# Mutating a minibinder against DNA-deoxyinosine glycosylase

The target was DNA-deoxyinosine glycosylase from Pseudomonadota.

Target sequence: MGLGERLGGGPGAVSDELKRSFPPVAGPDTRVLVLGSLPGERSLAERRYYAHPQNQFWRLMSPVAGQDLVPLPYEARLAALRVAGIGLWDVVAQARRTGSSDAAIRDLAANDLASLVATLPQLRAIGFNGGTALRHGMAQLGAAANGYAIVPLPSSSPLHTVGVAAKQAAWLALANYL

Starting binder: MPVLTSYKITGGDGSKIELRYRFDDIEEVKPHLAAIKAFAAEVPSKVKVDVKLENGEYNVTVDIDFDADEPN

Predicted structure:
Amino acid sequence: MGLGERLGGGPGAVSDELKRSFPPVAGPDTRVLVLGSLPGERSLAERRYYAHPQNQFWRLMSPVAGQDLVPLPYEARLAALRVAGIGLWDVVAQARRTGSSDAAIRDLAANDLASLVATLPQLRAIGFNGGTALRHGMAQLGAAANGYAIVPLPSSSPLHTVGVAAKQAAWLALANYL
Amino acid sequence: MPVLTSYKITGGDGSKIELRYRFDDIEEVKPHLAAIKAFAAEVPSKVKVDVKLENGEYNVTVDIDFDADEPN
């Protein structure tokens, strides 16, 4: 019985910070799905995938999408990904986290990745942005992961101090599936 | 196209992952494995790759151990 949800014991008991990932960006033409773990604090605050200015995602994805995504407004970035056949989601639907550390994540609820994948008739590959996404995503997908190219990706996070050039070859491998 | 044929997650908190792939074309193996190698450089981990040719197909096993000691 999960009765530990009540904290403080007084009126208006203090709750932990609950954080929710965004809806998937995907459609019938999606060939490659890129999955992160849980949005970082800047992304949550702006309600935009990979919003932190130092996150390398948009630079790493530009060669994959076949155009420079960095100067585009956010909605144009999403449109360019869709046109290229690239979808986005995160493996964690919601979790409690104080701050931005993956190590501080508690009470994790996973997104239903298998249901999304079942709606994508053109899907060929699933890229996992970082180790946390890989571990939780594979656990959630189960047998539904079979039949796809599973591509572990070095994290686009600025905390992964290796520069874009070192990561680019791995991210560009996604283009083989478009 | 390389496709996942099975996987296994073991160890505490999913610290060990085994991925098994089937490839029909060895030239498709190279970029896929390069991506895995680049991924492994991100975290303290050991990556082991085994390639077997059987019945005209390349069967590739990738083992990722996030808790492994760096030297053997």

The structures and binding outcomes described here are predictions, with no experimental measurements behind them.

1. The first design combined L4K and K8A. Binder L4, on the first strand, lay against target A145 and I150 and made backbone hydrogen bonds with G147 and Y148, while binder K8 had no lasting contact. Computed binding went up, and this design became the parent. K4 kept none of the leucine's contacts, but binder Y7, L19 and H32 now packed against target I150, P152 and Y177, respectively, as Y7 left target G142. This repacking may have outweighed the losses, though neither mutation could be credited alone.

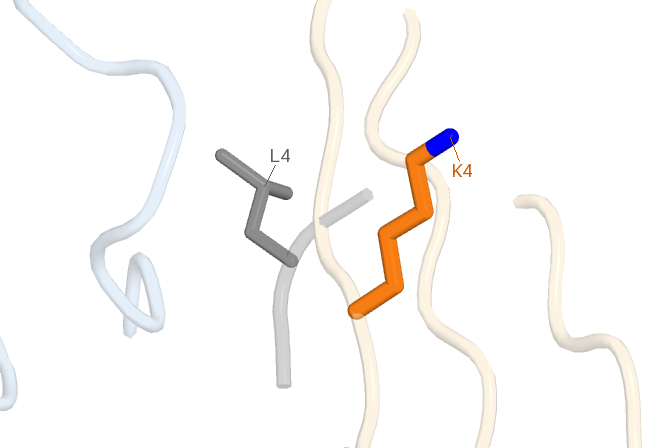
L4K, with the old binder laid onto the new pose, the old side chain gray and the new one orange; target residues, blue in close-ups, are too distant to appear. Only one of the repeated predictions is pictured each time, with dashes for its possible hydrogen bonds; the discussion ignores those that don't recur across predictions.

2. L19G and F39E came next. Binder L19 rested on target I150 and P152, and the binder's helix set F39 among target G130, G131, L134, P152 and L153. By the model, this design was far less likely to bind, and it could not be placed reliably on the target. Removing the leucine side chain and putting a carboxylate against a nonpolar surface probably dismantled the hydrophobic center of the interface.

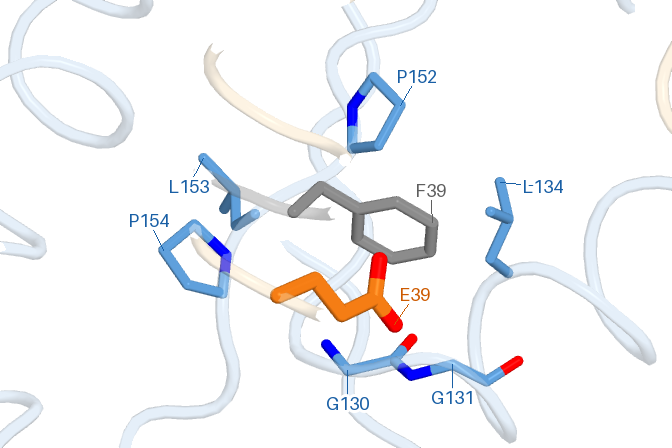
F39E with target G130, G131, L134, P152, L153 and P154.

3. I26E, A38V and I64F were made together. In the parent, binder I26 had no regular partner, A38 touched target P154, and I64 only grazed target L134. The modelled interaction got stronger, so all three were carried forward. V38 stayed on P154, and F64 packed against L134. Binder Y7 traded target I150 for G142 and binder I17 reached target R135, although the salt bridge from binder D13 to R135 was lost. Larger hydrophobic side chains plausibly filled the space better, but no mutation was isolated.

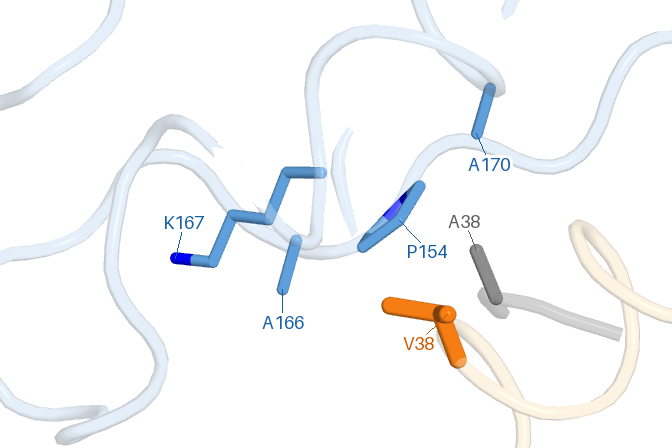
A38V with target P154, A166, K167 and A170.

4. R20K, P44K and E57I changed three binder residues that had no consistent contact with the target. The design ranked worse and was dropped. The replacements stayed out of the interface too. Binder E42 and F64 gained some packing, while binder M1 left target N176, T5 left target A149, and D67 lost a salt bridge to target R135. Any effect of the mutations was presumably indirect.

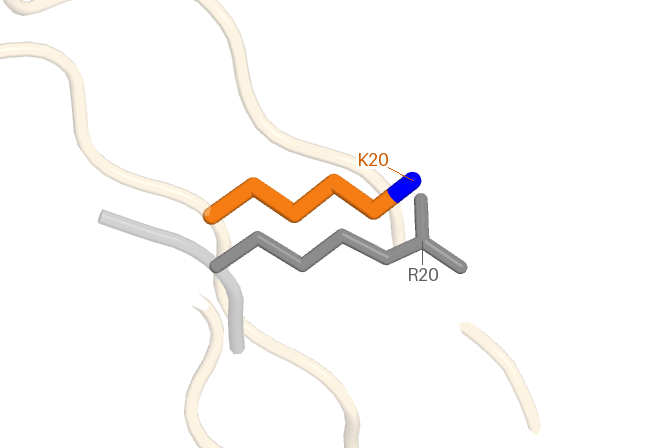
R20K, with no target residue near enough to draw.

5. The next design carried R22D and V43I. Binder R22 had no stable partner on the target, and V43, in the loop after the helix, touched target G131. Predicted affinity was higher, making this the new parent. Neither new side chain engaged the target, but binder Y7 gained a hydrogen bond to the backbone of target N146, while binder I17 came off target R135. The added bond may have helped, although the contacts did not reveal which mutation mattered.

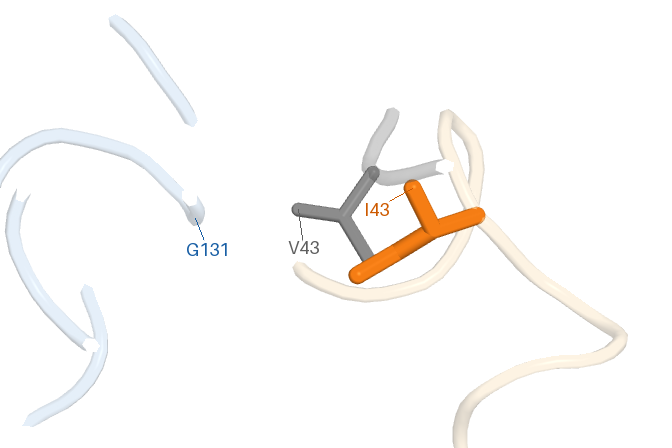
V43I beside target G131.

6. Y7E, G12P and R20K followed. Of these binder positions only Y7 engaged the target, lying against M138, A145 and N146 and hydrogen bonding to the backbone of G142 and N146. Computed binding went down, and the parent stayed. E7 merely brushed N146, and binder I9 lost target M138. A new salt bridge from binder E42 to target K167 evidently did not compensate. Glutamate has neither tyrosine's ring nor its hydrogen bond donor, which probably made it a poor substitute.

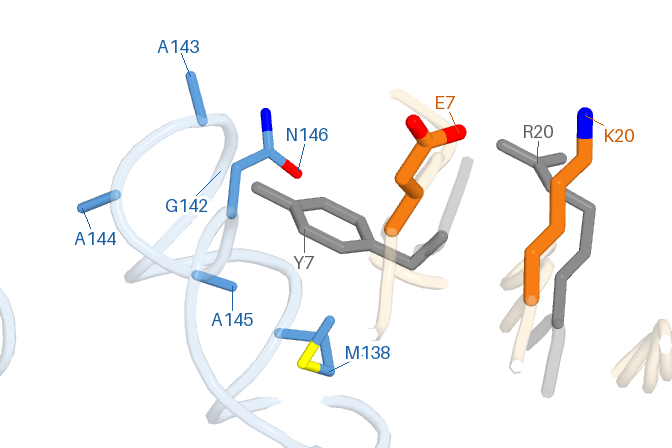
Y7E and R20K, with target M138 and G142 through N146.

7. V3A and K16L altered two binder strand positions, neither in steady contact with the target. This design was less likely to bind than the parent, by the model. A3 skimmed target A149 and Y177, and binder T5 gained target I150, but binder M1 lost target N176 and Y177, and V38 lost target K167. A less secure N-terminus was one possible reason.

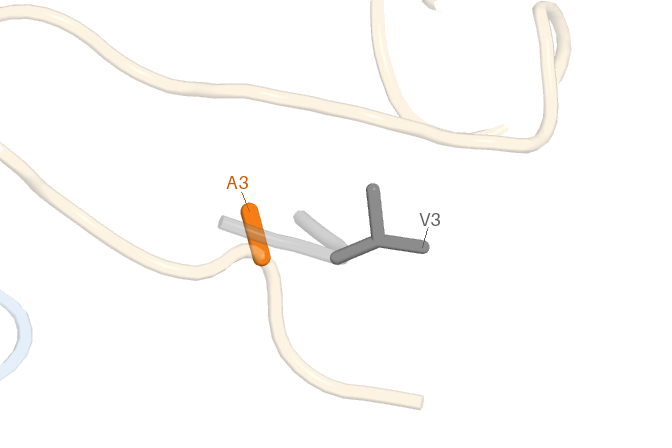
V3A, with no target residue within drawing range.

8. Y21H was paired with E42W. Binder Y21 hydrogen bonded to the backbone of target I150, and binder E42 both touched and hydrogen bonded to target H160. The modelled interaction got much weaker. H21 kept the backbone bond and packed against target A149 and I150, whereas W42 lay on H160 without a hydrogen bond. Binder Y7 also lost its bond to target N146. The missing polar interactions may have mattered more than the added packing, but either mutation could have been responsible.

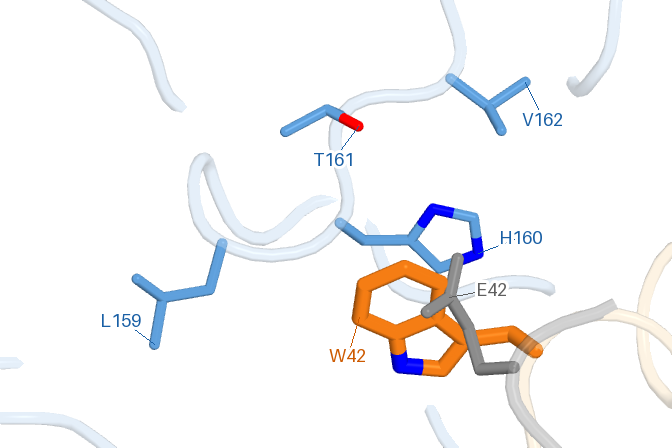
E42W with target L159, H160, T161 and V162.

9. V3A, T10V and P71N all replaced binder residues without a persistent target contact. Predicted affinity was lower than the parent's. V10 now sat on target M138, while binder Y7 lost its packing against M138 and A145 and its hydrogen bond to G142. The new valine may have competed with the tyrosine for the same methionine, gaining a contact at the expense of more useful ones.

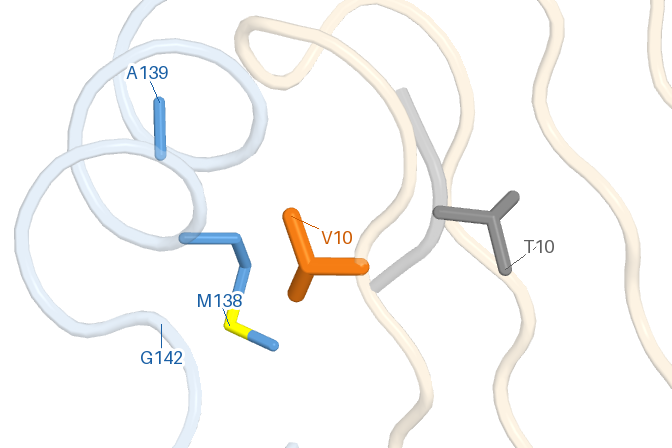
T10V with target M138, A139 and G142, the old binder superposed on the new pose.

10. V3A was then combined with E57I, on the binder's fourth strand. Neither original residue held on to the target. The design ranked far worse than the parent. The new residues made no lasting contacts either, and the only loss was the hydrogen bond from binder Y7 to target N146. The contacts did not explain a drop this large.

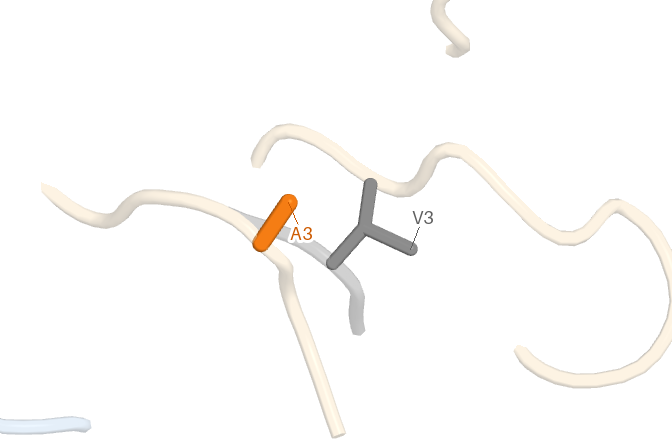
V3A, too far from the target for any of its residues to be shown.

11. Y7E and G12P were tried without R20K. Binder Y7 bridged target M138 and the stretch from G142 to N146, while G12 had no regular partner. Computed binding fell sharply. E7 only grazed target N146, as P12 did target A139, and binder M1 and V38 lost contacts. Removing the tyrosine was again a likely cause, though it was unclear why the penalty exceeded that in design 6.

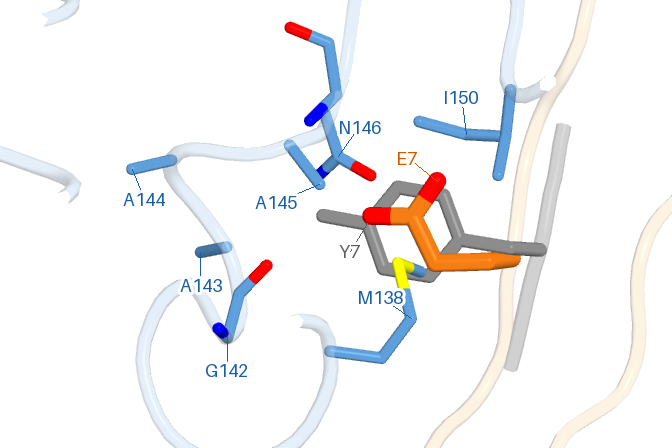
Y7E with target M138, G142 through N146, and I150.

12. G11T and R20K changed a loop glycine and a strand arginine of the binder, both without stable target contacts. The modelled interaction got weaker. Neither replacement engaged the target; binder T5 gained a hydrogen bond to the backbone of target Y148, and Y7 lost its bond to target N146. Threonine tolerates fewer backbone conformations than glycine and may have strained the loop.

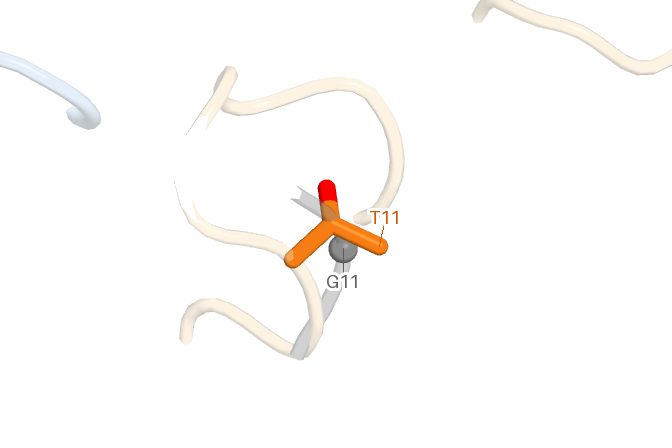
G11T, with no target residue close enough to show.

13. G11T appeared next with E54K, on the binder's third strand. Neither position made a lasting contact in the parent. Predicted affinity came out lower. T11 and K54 found no partners, while binder Y7 lost its bond to target N146 and V38 came away from target K167. This fitted a preference for glycine in the loop, although G11T was never tested alone.

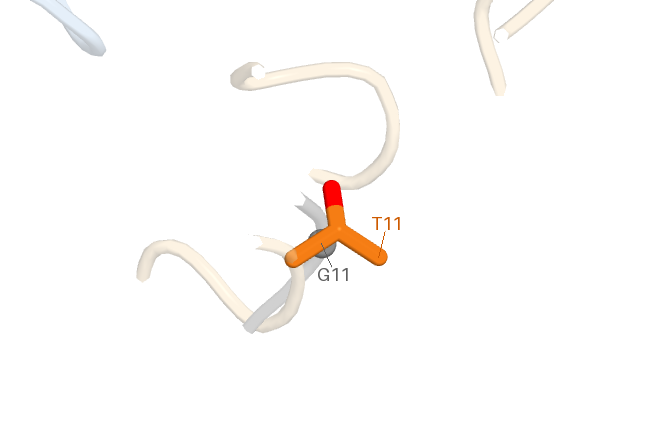
G11T, with the target outside drawing range.

14. Y7E and A38's restoration, V38A, were made together. Binder Y7 occupied its site between target M138 and N146, and V38 leaned on target P154 and K167. The model made this design far less likely to bind. A38 kept P154 and made a backbone hydrogen bond to target H160, but no longer reached K167. E7 scarcely met N146, and binder I9 lost M138. Thinning the packing on both strand and helix probably compounded the damage.

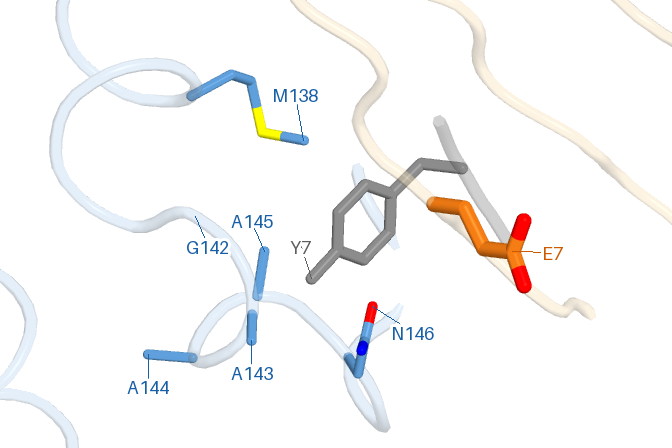
Y7E alongside target M138 and G142 through N146.

15. D13Y, Y21R and F39W each changed an interface residue. Binder D13 made a salt bridge and a backbone hydrogen bond with target R135, Y21 bonded to the backbone of target I150, and F39 nestled among target G130, G131, L134 and P152 through P154. The design ranked far worse, with no dependable binding pose. Tryptophan may have been too bulky for the phenylalanine's site, and tyrosine could not replace aspartate's charge, but the three effects could not be separated.

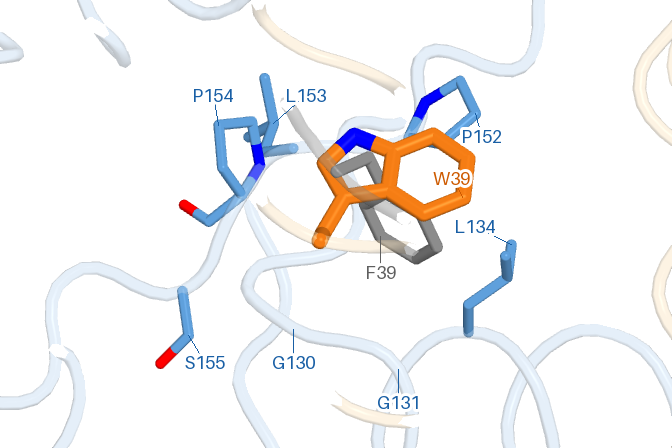
F39W with target G130, G131, L134 and P152 through S155.

16. V3A was coupled with E27D, in the binder's helix. Neither parent residue had a consistent target partner. Computed binding went down. A3 lightly touched target Y177 and binder P2 packed against it, while D27 stayed off the target and Y7 lost its bond to target N146. Every design containing V3A had ranked below the parent, suggesting that valine, a good strand former, helped to shape the first strand.

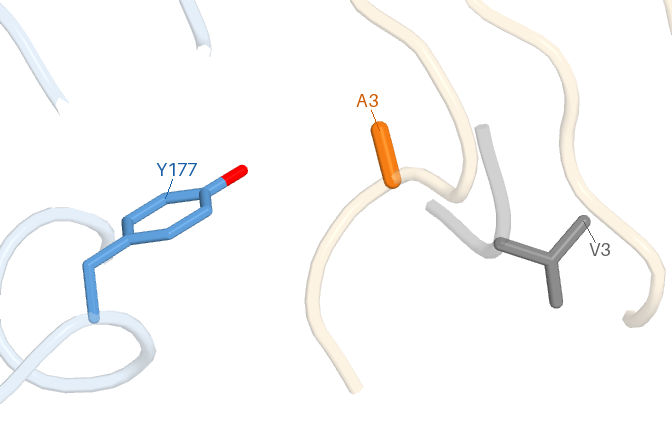
V3A with target Y177, the old binder overlaid on the new pose.

17. Y7E was combined with E70N. Binder Y7 packed against target M138, A145 and N146 and bonded to the nearby backbone, whereas E70, near the binder's C-terminus, had no lasting contact. The modelled interaction got weaker. The pose shifted, and binder S6 and A8 formed hydrogen bonds with target Y148 and N146, respectively. E7 hardly reached N146, however, and binder M1, I9 and V38 lost packing. The new bonds apparently could not replace the tyrosine.

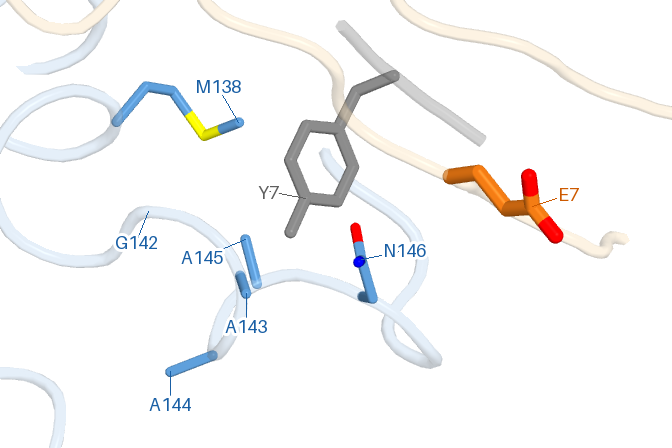
Y7E near target M138 and G142 through N146.

The best overall was design 5, carrying L4K, K8A, R22D, I26E, A38V, V43I and I64F. It ranked far better than the starting binder, and its interface was predicted with confidence.

Final binder: MPVKTSYAITGGDGSKIELRYDFDDEEEVKPHLAAIKVFAAEIPSKVKVDVKLENGEYNVTVDFDFDADEPN

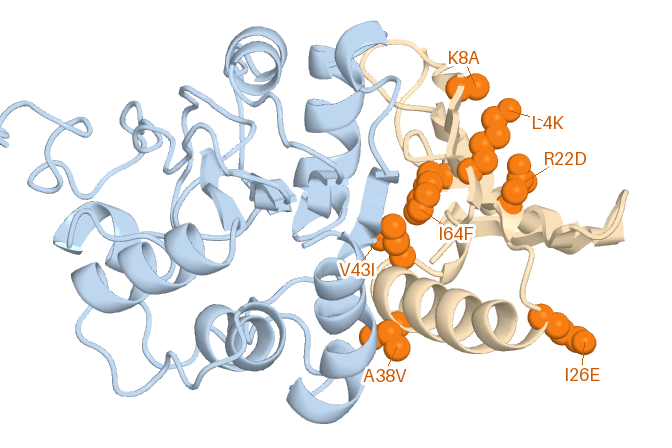
The final complex, with the target pale blue, the binder pale orange and the side chains that differ from the start as orange spheres.

The predictions favored a binder that covered the target's nonpolar surface around G131, L134 and I150 through P154 with hydrophobic side chains. Binder F39 sat at the center, flanked by L19, I36, V38, F64 and F66. Valine at 38 and phenylalanine at 64 arrived together in an improved design, whereas designs with glutamate or tryptophan at 39, each alongside other interface mutations, lost a reliable pose.

At a second site, between target M138 and N146, the model favored binder Y7, which combined aromatic packing with hydrogen bonds to the backbone, while binder I9 and I17 helped to cover M138. Polar contacts completed the interface: acidic binder residues D13 and E42 met target R135 and H160, and binder Y21 bonded to the backbone of target I150.

The predictions argued against glutamate at 7, against stripping the central hydrophobic side chains, and against exchanging the polar contacts for bulk. They also favored keeping binder V3 and G11, although neither held the target directly. Because every design changed several residues, these preferences were best supported where the same mutation recurred with different partners.